Swaps in a nanobody designed against a Montipora dTTP/UTP pyrophosphatase-like protein

The target is dTTP/UTP pyrophosphatase-like isoform X2 from Montipora: MFWKIPSKRPWKWQEELIESRYTPAEHIVCGTSPLGAPEEKKEHLIIGADTVVVLNDKILEKPKDKDNAFEMLQSLSGKNHKVFSGVTLVQGDLSKAGEDSNIVQFYEETLVSFGHLTDDVIHGYIKTGEPMDKAGSYGIQGIGGTLVKSIQGDYFNVMGFPLYHFCLQIRKLFESKTSLYK

The starting nanobody, numbered sequentially like the target: EVQLQASGGGFVQPGGSLRLSCAASGYTFSIFPIGWFRQAPGKEREFVSAIFSPIPSITYYADSVKGRFTISRDNSKNTVYLQMNSLRAEDTATYYCAPALRLRGVFSPADYGYWGQGTQVTVSS

Backbone model:
Amino acid sequence: MFWKIPSKRPWKWQEELIESRYTPAEHIVCGTSPLGAPEEKKEHLIIGADTVVVLNDKILEKPKDKDNAFEMLQSLSGKNHKVFSGVTLVQGDLSKAGEDSNIVQFYEETLVSFGHLTDDVIHGYIKTGEPMDKAGSYGIQGIGGTLVKSIQGDYFNVMGFPLYHFCLQIRKLFESKTSLYK
Amino acid sequence: EVQLQASGGGFVQPGGSLRLSCAASGYTFSIFPIGWFRQAPGKEREFVSAIFSPIPSITYYADSVKGRFTISRDNSKNTVYLQMNSLRAEDTATYYCAPALRLRGVFSPADYGYWGQGTQVTVSS
């Protein structure tokens, strides 16, 4: 399934939801689907997603500086933490300002276990610059993947988007609309 | 659509207390923060407090209410509470609860949807 996400919307919060995600989503593939003509131009689908890293009841933000990144990575060393992503889907005619819109929200949770991190490993990782723009001061997709001992749950959720769960919700949404044409 | 129902408002003297309730359906009350907002006549709706659903100990307060108001959640009742202590005349407003549309930075009415009817709180000597 391929989706083109509109860049313009009548509601500010919808634009902020899309813009708050640092993932280009011009095309989304959800596995095999019995899709008809993909560009009916009748409705738009707006996708907003947000991801947080949580350790011991605290949300870990992007590090303020390298010292903060060090403290954050040291706190994650040898421990389990959780990554949550929340997704909001808005389906409807954007010209109607929310009237007749169908809104679906869902989330994904992944448990992430860090190995033991020595100070030398932490300093070396910070020197790459990779931690500085990431919640929790690490990215599993890049060099930070070497810090992760294991995960329980969706890998793509830790990257920042719960891809499999999203595809399930997309199929469910379109199967519901198909059934309306009986 | 999905709406949260606020209740528990009333009349109270300055220095008094009230407890507001925000009831929601179970599974639609998922991971997104639940926030309290208030609106006095002729003013814009303003942020009061929010609670992060997965971890209720993560809470946020407007500076004007910090230390006087406490937000909490009872998962068994799918209800969010706002305990308001040391009430002042300037706390008089209609109070609304709503689910956020994202997980972070949810301090503006624009970050929230599914507004329902509010509950009136009047603090008057």

All structures and binding outcomes here are computed predictions, with no experiment behind them.

For F32L/L101P, predicted binding to the target is far lower. In the starting design, F32 in CDR1 rests on target strand residues G86, V87 and Q105, while the backbone of L101 in CDR3 hydrogen bonds to target T88. The variant has no reliable pose. Leucine covers less surface than phenylalanine and proline lacks a backbone NH, so either swap could be responsible.

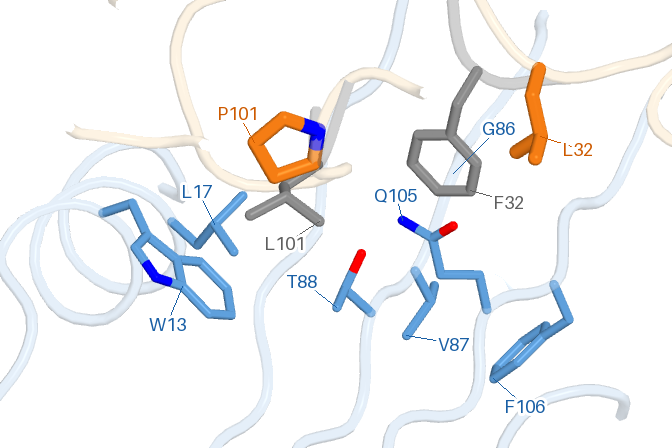
F32L/L101P overlaid on the earlier pose near target G86, T88 and Q105, with old side chains gray, new ones orange and target residues blue. Here and below, any dashes link polar atoms that lie close in one sampled model; the discussion ignores those that don't recur across predictions.

F52W/P54Y/L103N is predicted to be very unfavorable for binding. In CDR2, F52 only grazes the target and P54 lies against target F84. In CDR3, L103 sits on target D50, V52, S85 and G86. The variant cannot be placed with confidence, perhaps because the larger rings crowd CDR2 or because asparagine is too polar for the L103 site.

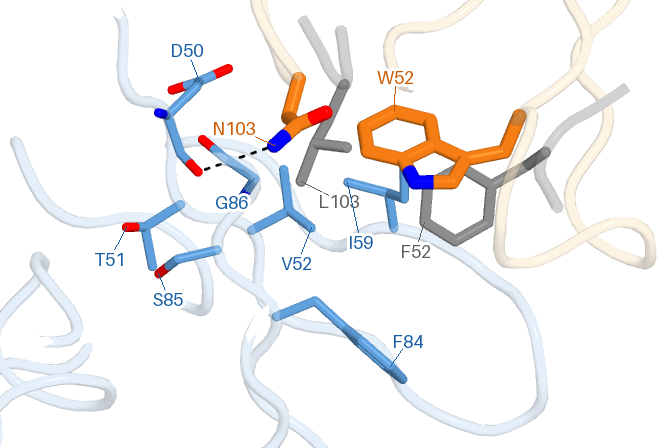
L103N and F52W near target D50, V52, F84 and G86.

Against the target, the I31V/L103F variant is modelled to perform far better than the starting design, and it becomes the best design so far. F103 keeps the backbone hydrogen bond to target D50 and extends the packing to target F84 and Y107, plausibly because a broad ring suits these aromatic neighbors. V31 in CDR1 gives up target F84 but keeps Y107. The pose shifts, and binder R104 loses its salt bridge to target E61. Neither swap is tested alone.

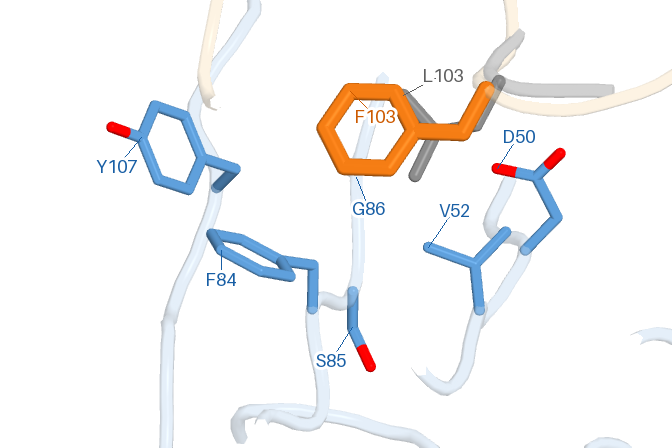
L103F among target D50, V52, F84, S85, G86 and Y107.

On a quick pass, S30G/R104L/Y114L seems to help predicted binding, and all three swaps carry forward. R104 in CDR3 forms a salt bridge with target D50 but also lies near the like charge of target K62. In a shifted pose, L104 keeps the backbone bond to D50 and packs against target V52 and I59, so relief of repulsion may contribute. Binder position 30 has no stable contact either way, and L114 touches target I103 as the tyrosine did.

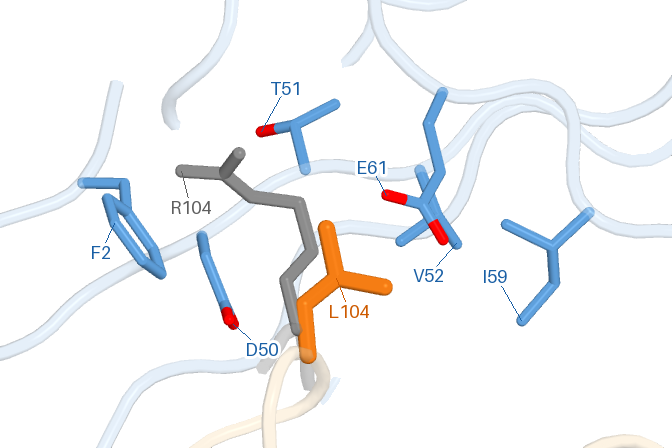
R104L near target D50, V52, I59 and E61.

The S57P/G113A variant probably binds far less strongly, as computed, and has no dependable pose. S57 in CDR2 hydrogen bonds to target loop residue D57, whereas G113 in CDR3 has no lasting contact. Proline removes both the hydroxyl and the backbone NH and restricts the loop, making it the likelier cause.

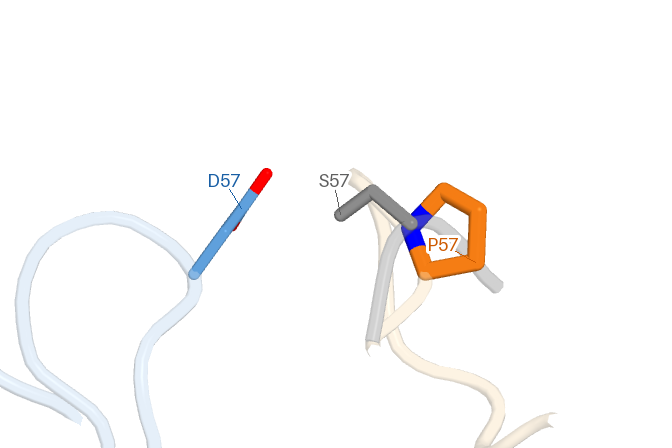
S57P overlaid on the earlier pose beside target D57.

As a variant of the best design so far, F32W/I55W/A110V is predicted to be about equally effective, and it is not kept. W32 retains the phenylalanine's contacts and adds target F106. W55 in CDR2 trades packing on target V54, D57 and F84 for a backbone bond to target K82, and binder position 110 still has no steady partner. The pose shifts and other contacts are exchanged, so gains and losses may cancel.

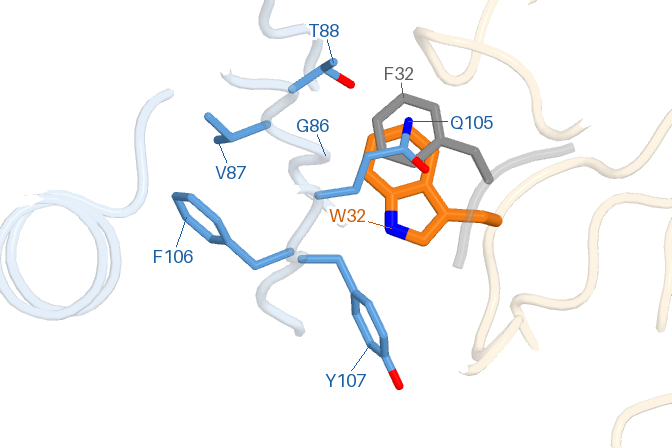
F32W near target G86, V87, Q105 and F106.

For L104H/D111N, predicted binding is steady, and the best design so far stands. H104 keeps the backbone bond to target D50 and adds another hydrogen bond to it, but loses target I59. Binder position 111 has no regular contact before or after. As the pose shifts, binder R102 gains a salt bridge to D50 and F103 loses target Y107. Position 104 appears to accept a polar side chain.

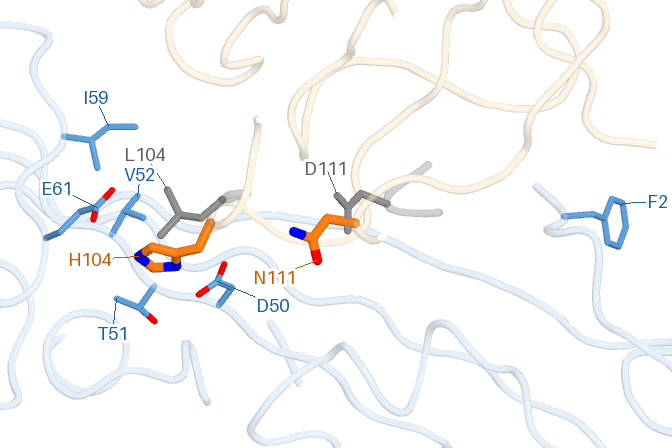
L104H/D111N with target D50, V52, I59 and E61.

F32W/I58L/L104V is computed to be strongly unfavorable for binding. W32 covers the same target residues as F32, but L58 in CDR2 loses target D57 and V104 loses target V52. In the shifted pose, binder V31 also leaves target Q105 and F106, and P54 leaves Y107. Those last losses occur in the earlier F32W variant without a net cost, which points tentatively to the swaps at 58 and 104.

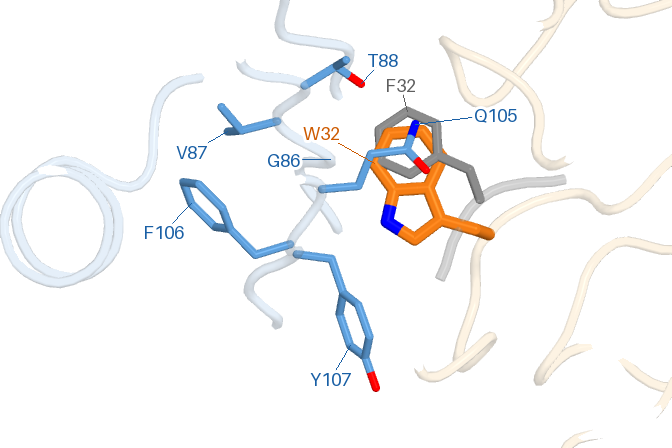
F32W with target G86, V87, T88 and Q105.

Against the target, R102G/G113A is predicted to perform worse than the best design so far. R102 in CDR3 only brushes target W3, K4 and D50, and glycine makes similarly faint contact. A113 just reaches target I103, while binder L104 exchanges target I59 for E61. These contacts explain little, though glycine may loosen the loop and removes a positive charge near D50.

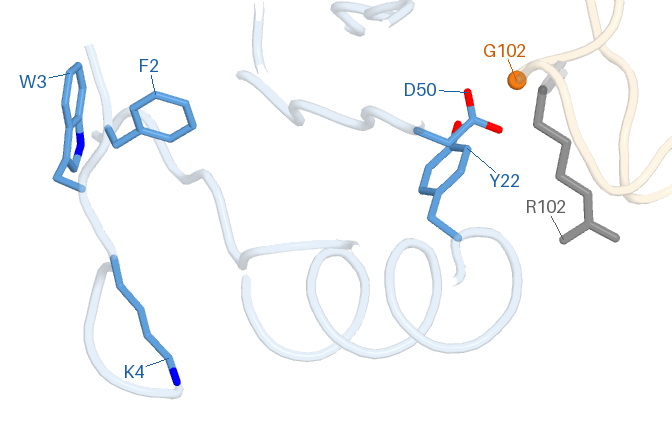
R102G near target W3, K4, Y22 and D50.

At first pass, F107R/D111N/G113A seems to improve predicted binding, and it becomes the best design so far. None of these CDR3 positions touches the target steadily, before or after. Elsewhere, binder R102 gains a salt bridge to target D50, L104 packs on D50 instead of I59, and I55 loses target D57. The effect may be indirect, through loop shape or charge. G113A is evidently tolerated here, which casts more suspicion on its earlier partners, S57P and R102G.

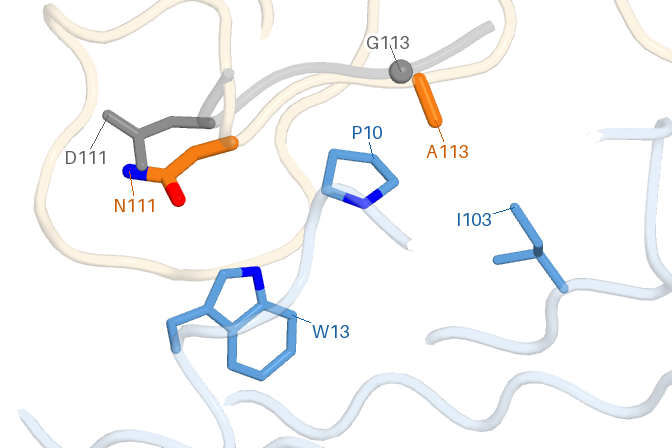
D111N and G113A with target P10, W13 and I103.

The L104S/N111W variant probably binds about as strongly, by prediction, and is not adopted. S104 keeps the backbone bond to target D50 and replaces packing on D50 and V52 with a further hydrogen bond to D50. W111 finds no consistent partner despite its size. As with histidine, a polar contact at 104 may make up for lost packing.

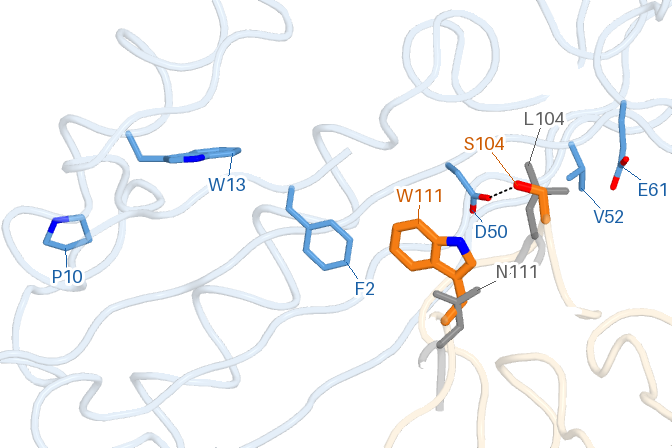
L104S/N111W with target W13, D50, V52 and E61.

As a variant of the best design so far, P99I/L101E/F103L is a far weaker predicted binder, with no trustworthy pose. Binder P99 hardly meets target Q105 but may help shape CDR3. L101 now rests on target helix residue W13, a hydrophobic contact that glutamate would suit poorly. Leucine at 103 supports a pose in the starting design, so it seems unlikely to explain the whole loss.

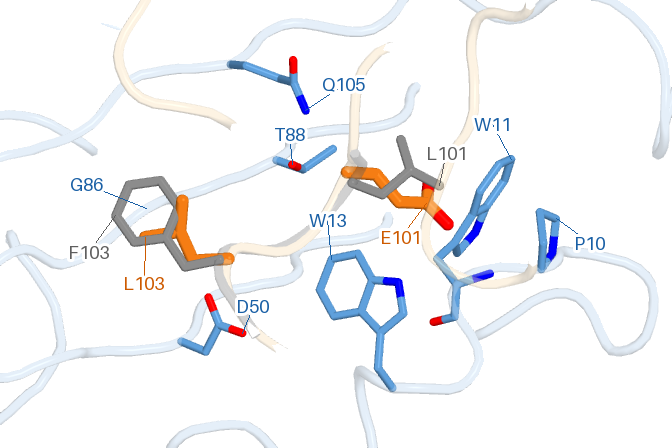
F103L and L101E overlaid on the earlier pose near target W13, D50, G86 and T88.

For L101Y/F103M/N111T, modelled binding is lower. Both backbone bonds, to target T88 and D50, survive, but Y101 packs on T88 instead of W13. M103 touches target D50, G86 and Y107 while losing V52, F84 and S85, and T111 has no steady contact. A flexible methionine probably fills this site less well than the ring, although the swap at 101 may share the cost.

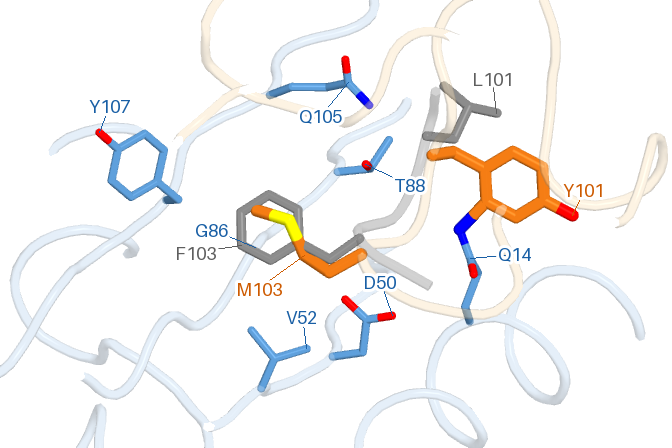
F103M and L101Y near target D50, V52, G86, T88 and Y107.

F32M/I58N/L101V is expected to be very unfavorable for binding, and no convincing pose emerges. The swaps remove the ring over target G86, V87 and Q105, make the contact with target D57 and I59 polar, and shorten the side chain that reaches target W13. With three packing sites altered together, the cause cannot be assigned.

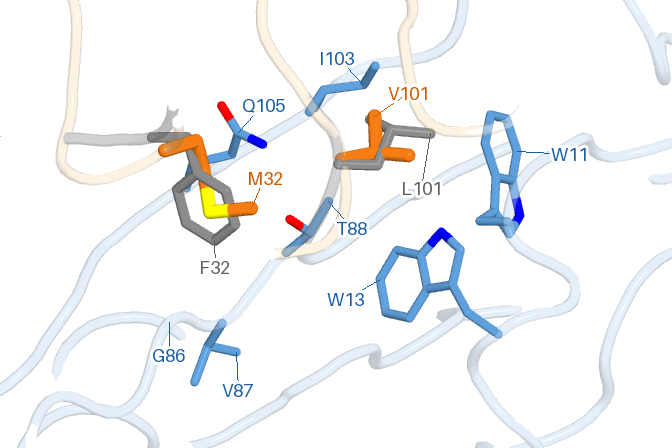
F32M and L101V overlaid on the earlier pose near target W13, G86, V87 and Q105.

Against the target, F52V/R102Y is modelled to perform far worse than the best design so far. Binder F52 now packs against target I59, and R102 pairs with target D50. The variant's placement is uncertain, but valine has less reach and tyrosine cannot form that salt bridge. Both replacements of R102 fare poorly, though neither is tested alone.

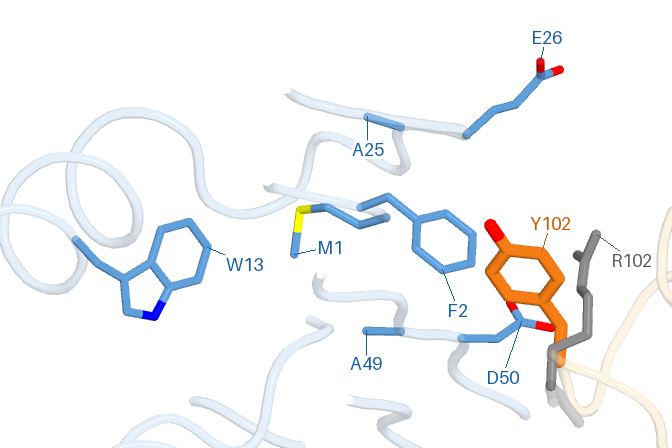
R102Y near target F2, W13, A49 and D50.

On a quick look, Y27R/P54K/F103N seems to hurt predicted binding badly, leaving no reliable pose. Y27 in CDR1 hydrogen bonds to target Q105, while P54 and F103 both lie against target F84 and Y107. Lysine and asparagine probably suit that aromatic surface poorly, in line with the earlier variant carrying asparagine at 103.

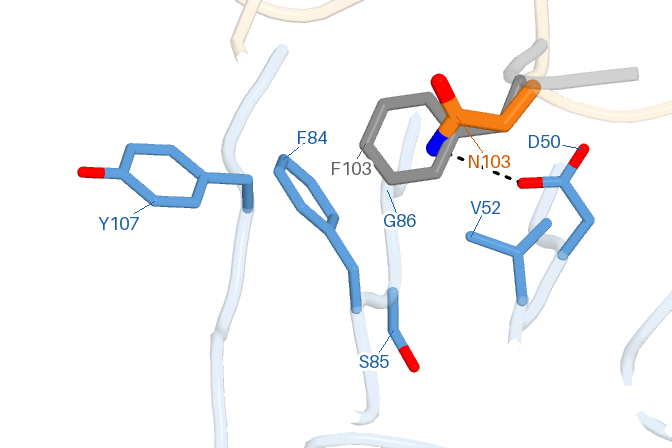
F103N among target D50, V52, F84, S85, G86 and Y107.

The best design overall carries S30G/I31V/L103F/R104L/F107R/D111N/G113A/Y114L. Its modelled interface is confident, and it is predicted to bind far better than the start.

Its sequence is: EVQLQASGGGFVQPGGSLRLSCAASGYTFGVFPIGWFRQAPGKEREFVSAIFSPIPSITYYADSVKGRFTISRDNSKNTVYLQMNSLRAEDTATYYCAPALRFLGVRSPANYALWGQGTQVTVSS

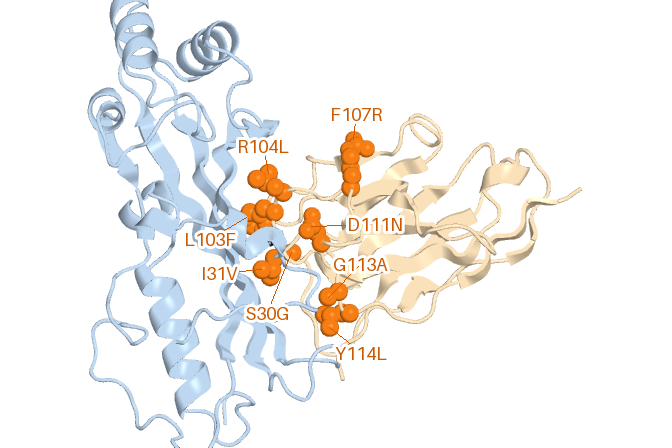
The final complex, with the target pale blue, the binder pale orange and side chains that differ from the start as orange spheres.

The predictions favor a binder that lays hydrophobic side chains across the target's strands and secures CDR3 through backbone hydrogen bonds, from A100 to target Q105, L101 to T88, and positions 103 and 104 to D50. They favor phenylalanine at binder 103, covering target V52, F84, S85, G86 and Y107, an aromatic at 32 over G86, V87 and Q105, leucine at 101 against W13, and arginine at 102 beside D50. In CDR2, they support keeping F52 and I58 against target I59, P54 against F84 and Y107, and S57 bonded to D57.

Binder position 104 accepts leucine, histidine or serine, and 111 appears permissive. The swaps to avoid, judging from combined edits, are asparagine at 103, proline at 57 or 101, nonaromatic residues at 32, and replacements of P54, L101 or R102.